A loop tyrosine on our target, a bacterial KTSC domain-containing protein, offers a binder both a ring to lean on and a backbone for hydrogen bonds. Nearby lie prolines and strand arginines.

The target: MRRVPTESSAVSSVGYDPKTRSLDVEYAGGIVYRYYPVPDRVWRQLLAAESKGRFVNARIRDAYPFRRLG

Our starting binder, a nanobody: EVQLVESGGGLVRAGGSLRLSCAASLRTFSDDDYLMGWFRQDPGKEREFVAAIWWSDGSTSYPDSVKGRFTISKDNARNAVYLQMNNLKPEDTAVYYCAVLRYESETDPYKEYWGQGTQVTVSS

Backbone model:
Amino acid sequence: MRRVPTESSAVSSVGYDPKTRSLDVEYAGGIVYRYYPVPDRVWRQLLAAESKGRFVNARIRDAYPFRRLG
Amino acid sequence: EVQLVESGGGLVRAGGSLRLSCAASLRTFSDDDYLMGWFRQDPGKEREFVAAIWWSDGSTSYPDSVKGRFTISKDNARNAVYLQMNNLKPEDTAVYYCAVLRYESETDPYKEYWGQGTQVTVSS
């Protein structure tokens, strides 16, 4: 999965794999979480968001199953 | 095809506990990683994630609203998951659905399997 950098201080990069509907979020400090299953429309909304950090906190962190990646 | 059978719902007073069970009929849980878990839904609202466990390594996740109160566990031999719900609140009232979410592979497409749901009602 390829991640793209963000301009958020809390979220360093985000990436999405439509085959697995997996969203990877790299937080400041280098920890990566995988959220699954995330619809493609939510990924597009995240990419369009004015603040990706606020979008992640409001719409992702507490809405989808997740696991920490090493 | 996977069939999911939920049980353990019911009526309980606030502060009480319930344990939900979900057994999957089995064809293909062998080599692929997959997620098994619980979602809930009030009438007229969107389905809400409650608890999930990744089959391969047992990693779990919970939303903040249930963290510390709900615990998901799995039984590999029975291909089943359990949801222990403690300190129940009226806000936990919903139909609870068991789900299996499989990865897409070159030979197997991504699939979602859902149970029929079991009602949990928490009275104050």
């Amino acid at each position: 999965m390829r991640r793209v950098p963000t301009e958020s201080s809390a979220v360093s990069s985000v990436g999405y794999d439509p085959k697995t509907r997996s969203l990877d979020v790299e937080y400041a400090g280098g920890i990566v979480y995988r959220y699954y299953p995330v619809p493609d429309r939510v990924w597009r909304q995240l990419l369009a968001a004015e603040s990706k950090g606020r979008f992640v906190n409001a719409r992702i962190r507490d809405a989808y199953p997740f696991r920490r990646l090493g | 095809e996977v069939q999911l059978v939920e049980s353990g719902g019911g009526l309980v007073r606030a502060g009480g506990s319930l344990r939900l069970s979900c057994a999957a009929s089995l064809r293909t849980f062998s080599d692929d990683d997959y997620l098994m878990g619980w979602f809930r839904q009030d009438p007229g609202k969107e389905r809400e994630f409650v608890a999930a466990i990744w089959w391969s390594d047992g990693s779990t996740s919970y939303p903040d609203s249930v963290k510390g109160r709900f615990t998901i566990s799995k039984d590999n031999a029975r291909n089943a998951v359990y949801l222990q719900m403690n300190n129940l609140k009226p806000e936990d009232t919903a139909v609870y659905y068991c789900a299996v979410l499989r990865y897409e592979s070159e030979t197997d497409p991504y699939k979602e399997y859902w149970g029929q749901g079991t009602q949990v009602t928490v009275s104050s």

Every structure and verdict here comes from computation, with nothing measured. Numbering runs sequentially along each chain, not by an antibody scheme. Each mutant is built on, and compared with, the running best.

## Position 57

Is D57R, in CDR2, bad news for binding? Yes, the prediction is worse. Asp57 forms a salt bridge with the target's Arg67, whereas the mutant cannot be placed reliably. Two facing positive charges probably repel.

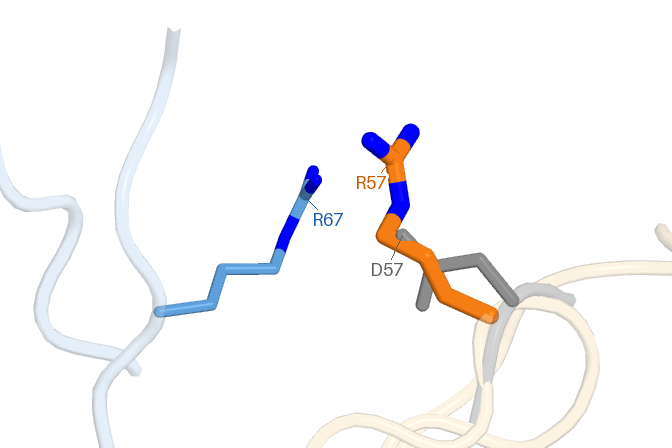
D57R beside target Arg67, with the old side chain gray, the new one orange and the target blue. These views use one predicted model apiece and draw its polar contacts as dashes; only those that persist from model to model count as bonds in the text.

## Positions 52 and 61

Do A52M and S61M compromise recognition? Yes, predicted recognition suffers badly. In CDR2, Ala52 touches target Pro65, and Ser61 hydrogen-bonds to the backbone of target Phe66. With two methionines, no convincing complex emerges, perhaps for lack of room.

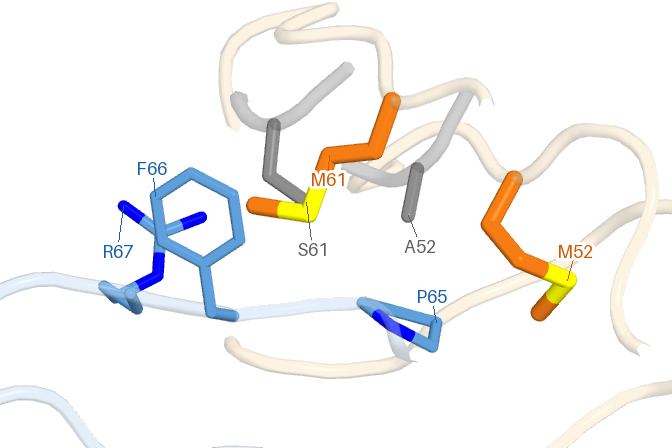
A52M and S61M near target Pro65, Phe66 and Arg67.

## Positions 33 and 102

Is D33I with R102K a neutral change? No, it is computed to be detrimental. CDR1's Asp33 pairs with target Arg67, while CDR3's Arg102 bonds through its backbone to target Tyr36. The mutant's placement is uncertain. Isoleucine cannot make the salt bridge, but either mutation could be responsible.

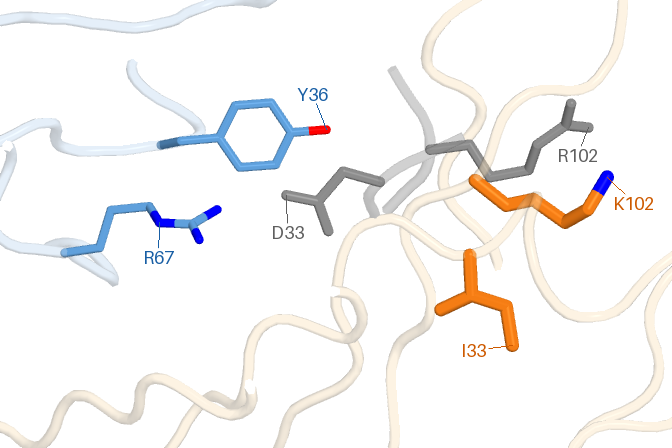
D33I and R102K laid onto the earlier pose, with target Tyr36 and Arg67.

## Position 101

May I ask whether L101F is bad news? No, it's good news for predicted binding. In CDR3, Phe101 keeps leucine's contacts with target Tyr36 and Pro37 and adds a backbone hydrogen bond to that tyrosine. Its flat face plausibly suits those two rings. This becomes the running best.

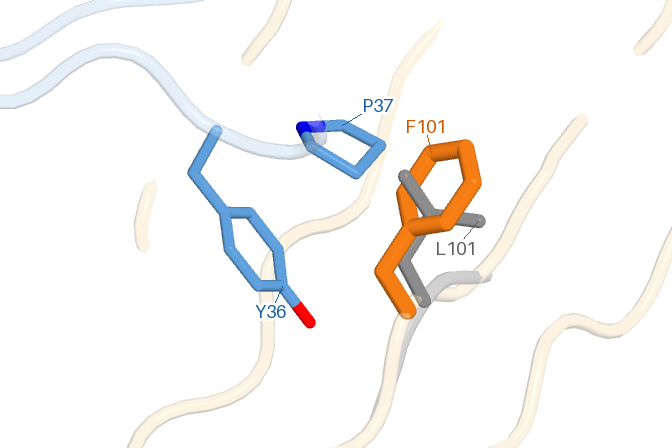
L101F with target Tyr36 and Pro37.

## Position 110

Does Y110T compromise recognition? No, modelled recognition is about the same. CDR3's Tyr110 rests against target Arg21, Tyr36 and Pro37, while threonine makes no lasting contact. The ring seems dispensable, but the running best stays unchanged.

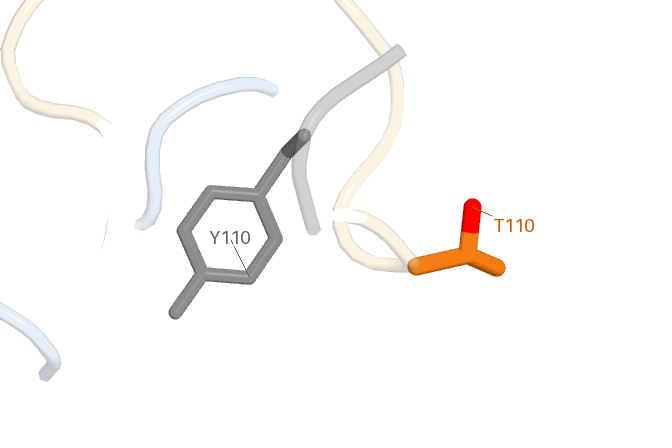
Y110T, with the old binder laid onto the new pose and no target residue close enough to draw.

## Positions 35 and 54

Are L35W and W54D neutral together? No, they are predicted to be very detrimental. CDR1's Leu35 touches target Tyr36 and Pro65, and CDR2's Trp54 touches target Tyr36 and Arg67. The mutant finds no dependable fit, possibly through crowding at one position and lost packing at the other.

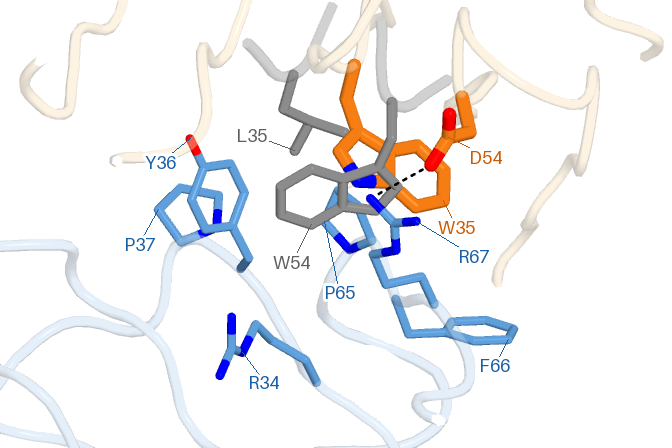
L35W and W54D near target Tyr36, Pro65 and Arg67.

## Phenylalanine at 35

Is L35F bad news? Yes, expected binding is poorer. Phenylalanine adds target Pro37 to leucine's contacts, but the binder's Phe101 loses its backbone bond to target Tyr36. The extra bulk may nudge CDR3 aside.

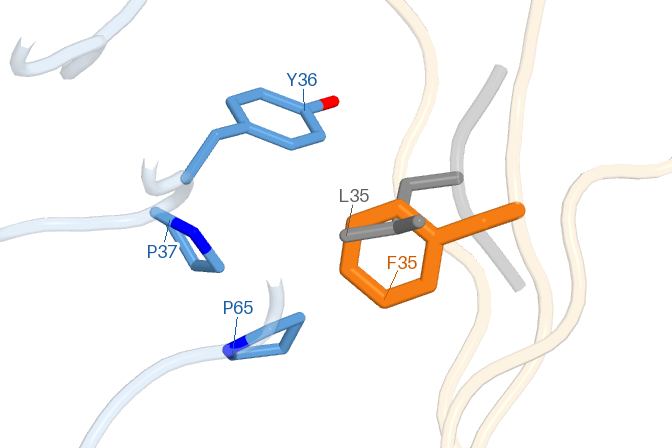
L35F with target Tyr36, Pro37 and Pro65.

## Positions 61 and 101

Do S61L and F101Y compromise recognition? Yes, severely in the prediction, leaving no trustworthy arrangement. Leucine lacks the hydroxyl that Ser61 offers target Phe66, while tyrosine adds one near target Tyr36 and Pro37. We cannot separate their effects.

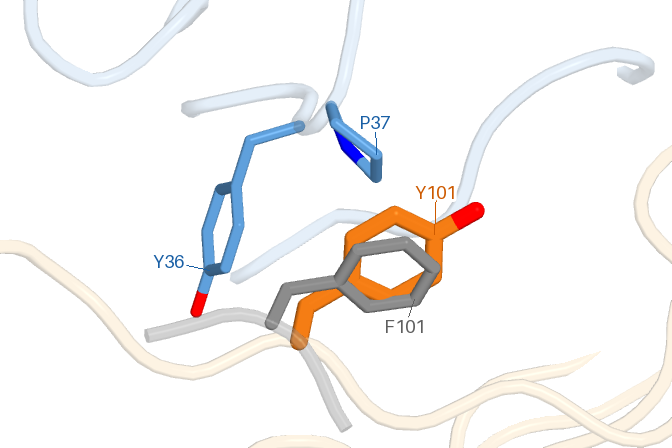
F101Y with target Tyr36 and Pro37.

## Position 56

Is S56M neutral for binding? Yes, as modelled. CDR2's Ser56 only grazes target Arg67, and methionine holds no steady contact, so this position looks peripheral. We keep serine.

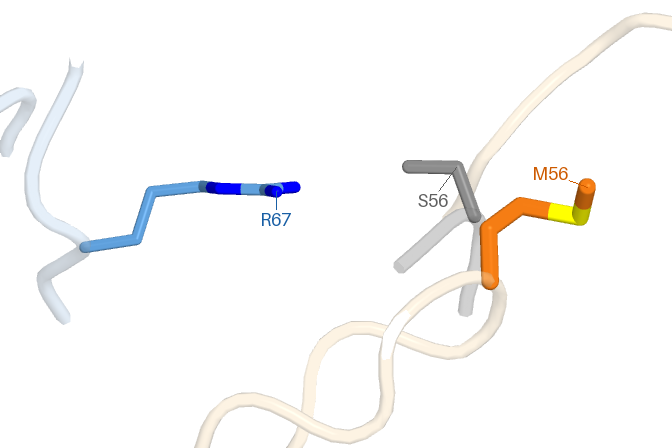
S56M near target Arg67.

## Isoleucine at 35

Would you call L35I bad news? It is predicted to be neither good nor bad. Isoleucine keeps target Tyr36 but releases Pro65. The binder's Trp54 shifts from target Tyr36 to Pro65 and Phe66, and its Asp33 loses the salt bridge. Gains and losses apparently cancel, and leucine stays.

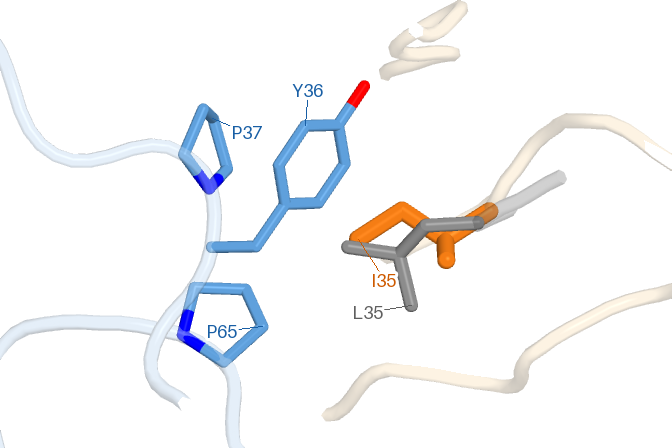
L35I with target Tyr36, Pro37 and Pro65.

## Positions 101 and 103

Do F101I and Y103F compromise recognition? Yes, computed recognition declines. Ile101 retains target Pro37 but loses both packing and backbone bonding with Tyr36. CDR3's Phe103 keeps target Thr20 and gains Tyr36, yet the binder's Leu35 and Tyr110 leave that tyrosine. A looser hold on it may explain the decline.

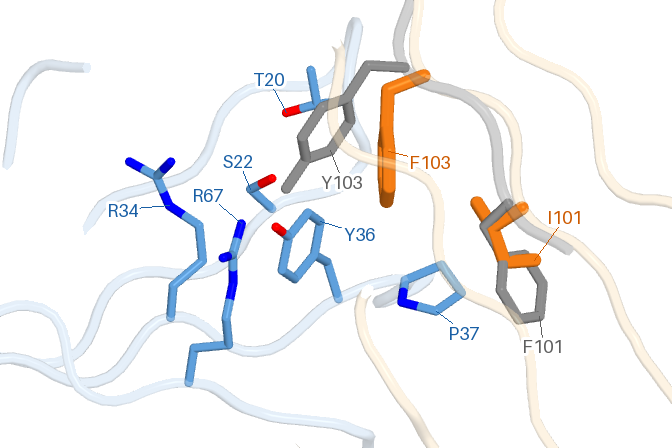
F101I and Y103F near target Thr20, Tyr36 and Pro37.

## Positions 35 and 112

Is L35V with E112D neutral? No, it is predicted to be beneficial, and both mutations join the running best. Val35 keeps target Tyr36 while releasing Pro65, and CDR3's Asp112 preserves the salt bridge to target Arg21.

Elsewhere, the binder's Trp54 gains a hydrogen bond to target Phe66's backbone, and its Tyr103 gains one to target Arg34, although its Phe101 backbone bond and some packing disappear. Shorter side chains may let the surfaces settle differently, but neither earns credit alone.

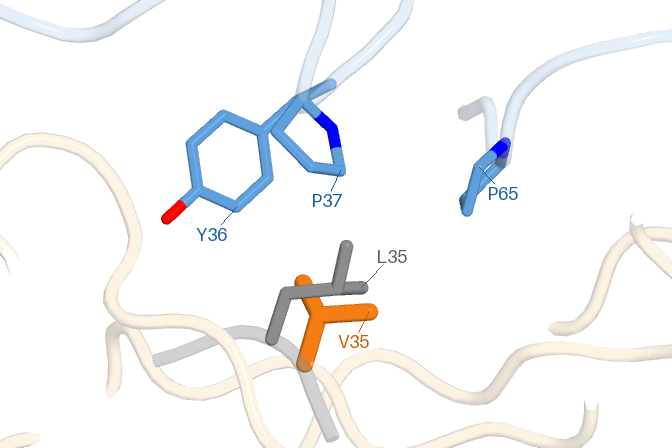
L35V with target Tyr36, Pro37 and Pro65.

## Methionine at 35, tyrosine at 54

Are V35M and W54Y bad news? Yes, modelled binding worsens. Met35 adds contact with target Pro65, which the binder's framework Phe39 loses. Tyr54 retains target Arg67 but gives up tryptophan's contacts with Tyr36 and Phe66, hydrogen bond included. The smaller ring may span too little.

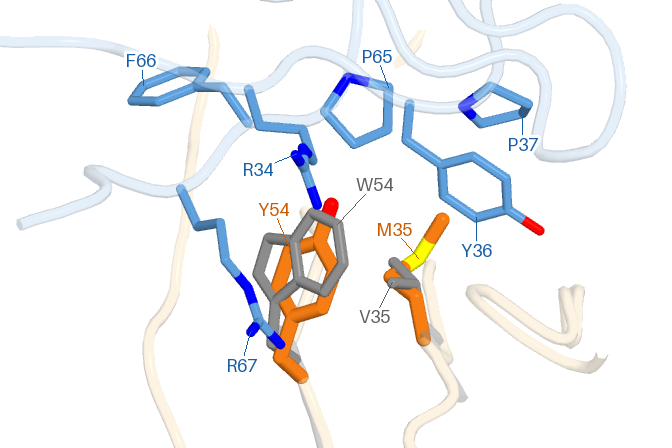
V35M and W54Y near target Tyr36, Pro65, Phe66 and Arg67.

## Positions 110 and 112

Do Y110E and D112H compromise recognition? Yes, the predicted loss is large. Tyr110's hydrogen bond to target Pro18's backbone goes, but Glu110 takes over the salt bridge to target Arg21 and bonds to Tyr36. His112 hydrogen-bonds to target Arg21 and touches Pro37. These respectable contacts do not explain the result.

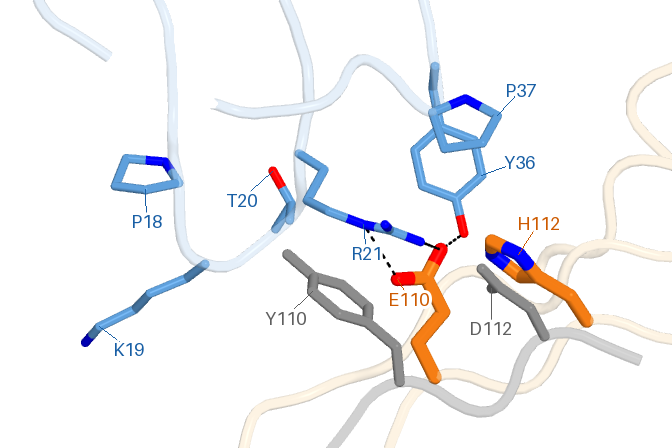
Y110E and D112H near target Pro18, Arg21, Tyr36 and Pro37.

## Positions 57 and 101

Is D57S with F101R neutral? No, it is computed to be highly detrimental, with no settled pose. One mutation removes an acid from target Arg67, and the other puts a charge where a ring met target Tyr36 and Pro37. Either could hurt.

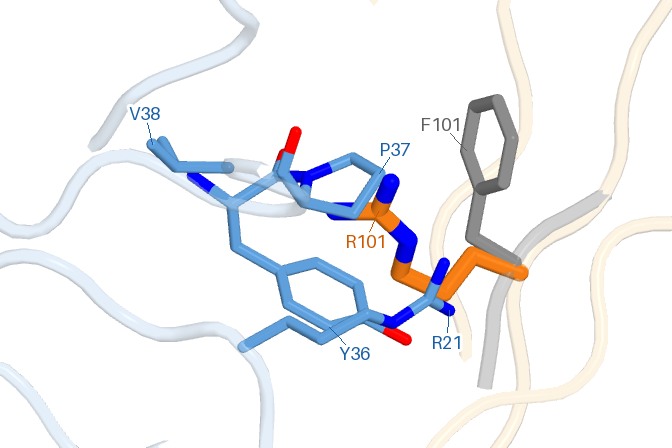
F101R laid onto the earlier pose, near target Arg21, Tyr36 and Pro37.

## Isoleucine at 61, phenylalanine at 103

Are S61I and Y103F bad news? Yes, very bad for expected binding, and the complex becomes uncertain. Two hydroxyls vanish: Ser61's, facing target Phe66, and Tyr103's, facing target Arg34. Losing their hydrogen bonds is a plausible cause.

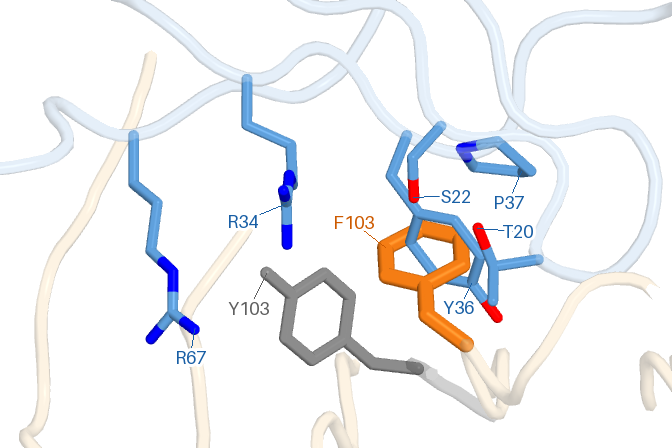
Y103F laid onto the earlier pose, near target Arg34 and Tyr36.

## Valine at 61, methionine at 103

Do S61V and Y103M compromise recognition? Yes, predicted recognition falls sharply, with no reliable placement. The same hydroxyls go, along with a ring lying against target Arg34 and Tyr36. Every Ser61 replacement has fared far worse, suggesting a tight polar spot, though each came with another mutation.

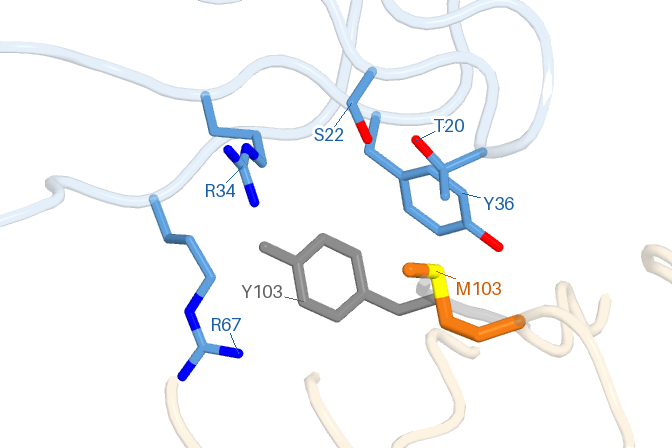
Y103M near target Arg34 and Tyr36.

## Positions 59 and 110

Are S59Y and Y110T neutral together? No, they are beneficial as modelled, and both are kept. In CDR2, Ser59 scarcely reaches target Arg67, whereas Tyr59 lies against it and hydrogen-bonds to target Arg68's backbone. Thr110 lets go of target Pro18 and Arg21. The binder's Trp54 gains target Pro65 but loses Tyr36 and its bond to Phe66.

Y110T alone changed little, so Tyr59 is the likelier contributor, although that comparison used an earlier design.

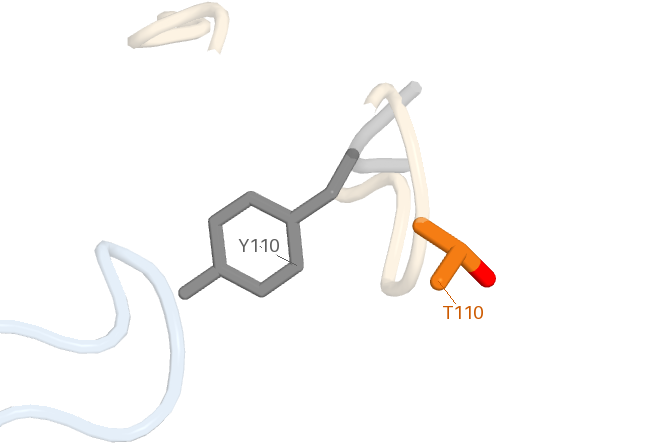
Y110T, with the old binder laid onto the new pose and no target residue within drawing range.

## Positions 102 and 109

Are R102S and P109E bad news? No, they're good news for predicted binding, and both carry forward. Ser102 keeps the backbone bond to target Tyr36, and position 109 makes no lasting contact before or after. The binder's Phe101 regains its backbone bond, its Tyr103 trades target Tyr36 for Lys19, and its Asp108 also reaches that lysine. The benefit may come indirectly, from CDR3 rearranging.

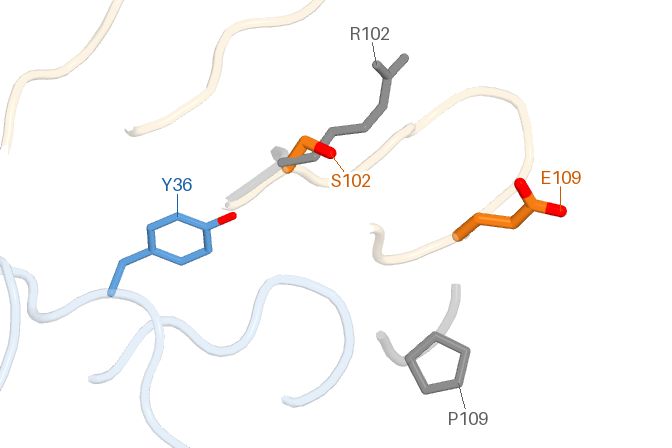
R102S and P109E with target Tyr36.

## What does this target want?

That last mutant is the overall best, predicted to bind far better than the start, with a confidently modelled interface. It carries L35V, S59Y, L101F, R102S, P109E, Y110T and E112D.

Its sequence: EVQLVESGGGLVRAGGSLRLSCAASLRTFSDDDYVMGWFRQDPGKEREFVAAIWWSDGYTSYPDSVKGRFTISKDNARNAVYLQMNNLKPEDTAVYYCAVFSYESETDETKDYWGQGTQVTVSS

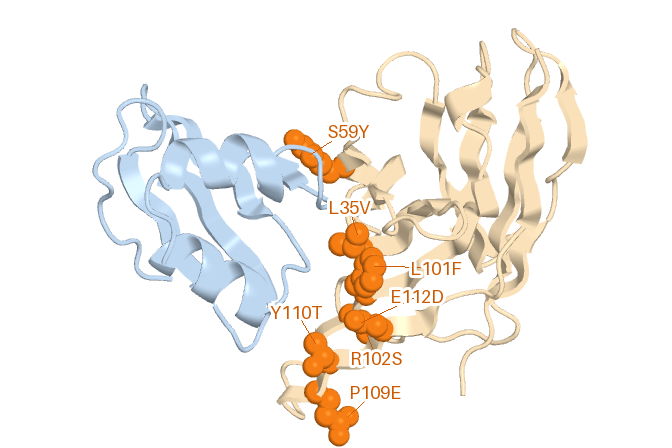
The final complex, target pale blue and binder pale orange, with side chains changed from the start as orange spheres.

Around target Tyr36 and Pro37, the predictions favor phenylalanine at binder position 101, a compact aliphatic residue at 35, and backbone hydrogen bonds from 101 and 102. Along target Pro65 to Arg68, they favor the binder's aromatic Trp54 and Tyr59 beside small Ala52 and Ser61, with framework Phe39 and Phe49 adding packing. They also favor acids at binder positions 57 and 112, facing target Arg67 and Arg21 respectively. Position 110 needs no ring, though its threonine does touch target Arg21 in the final model.

The predictions discourage a positive charge at 57 and an aromatic residue at 35. Less certainly, because those mutations came in pairs, they also discourage hydrophobic replacements for Ser61, a smaller residue at 54, a charge at 101 and removing the acid at 112.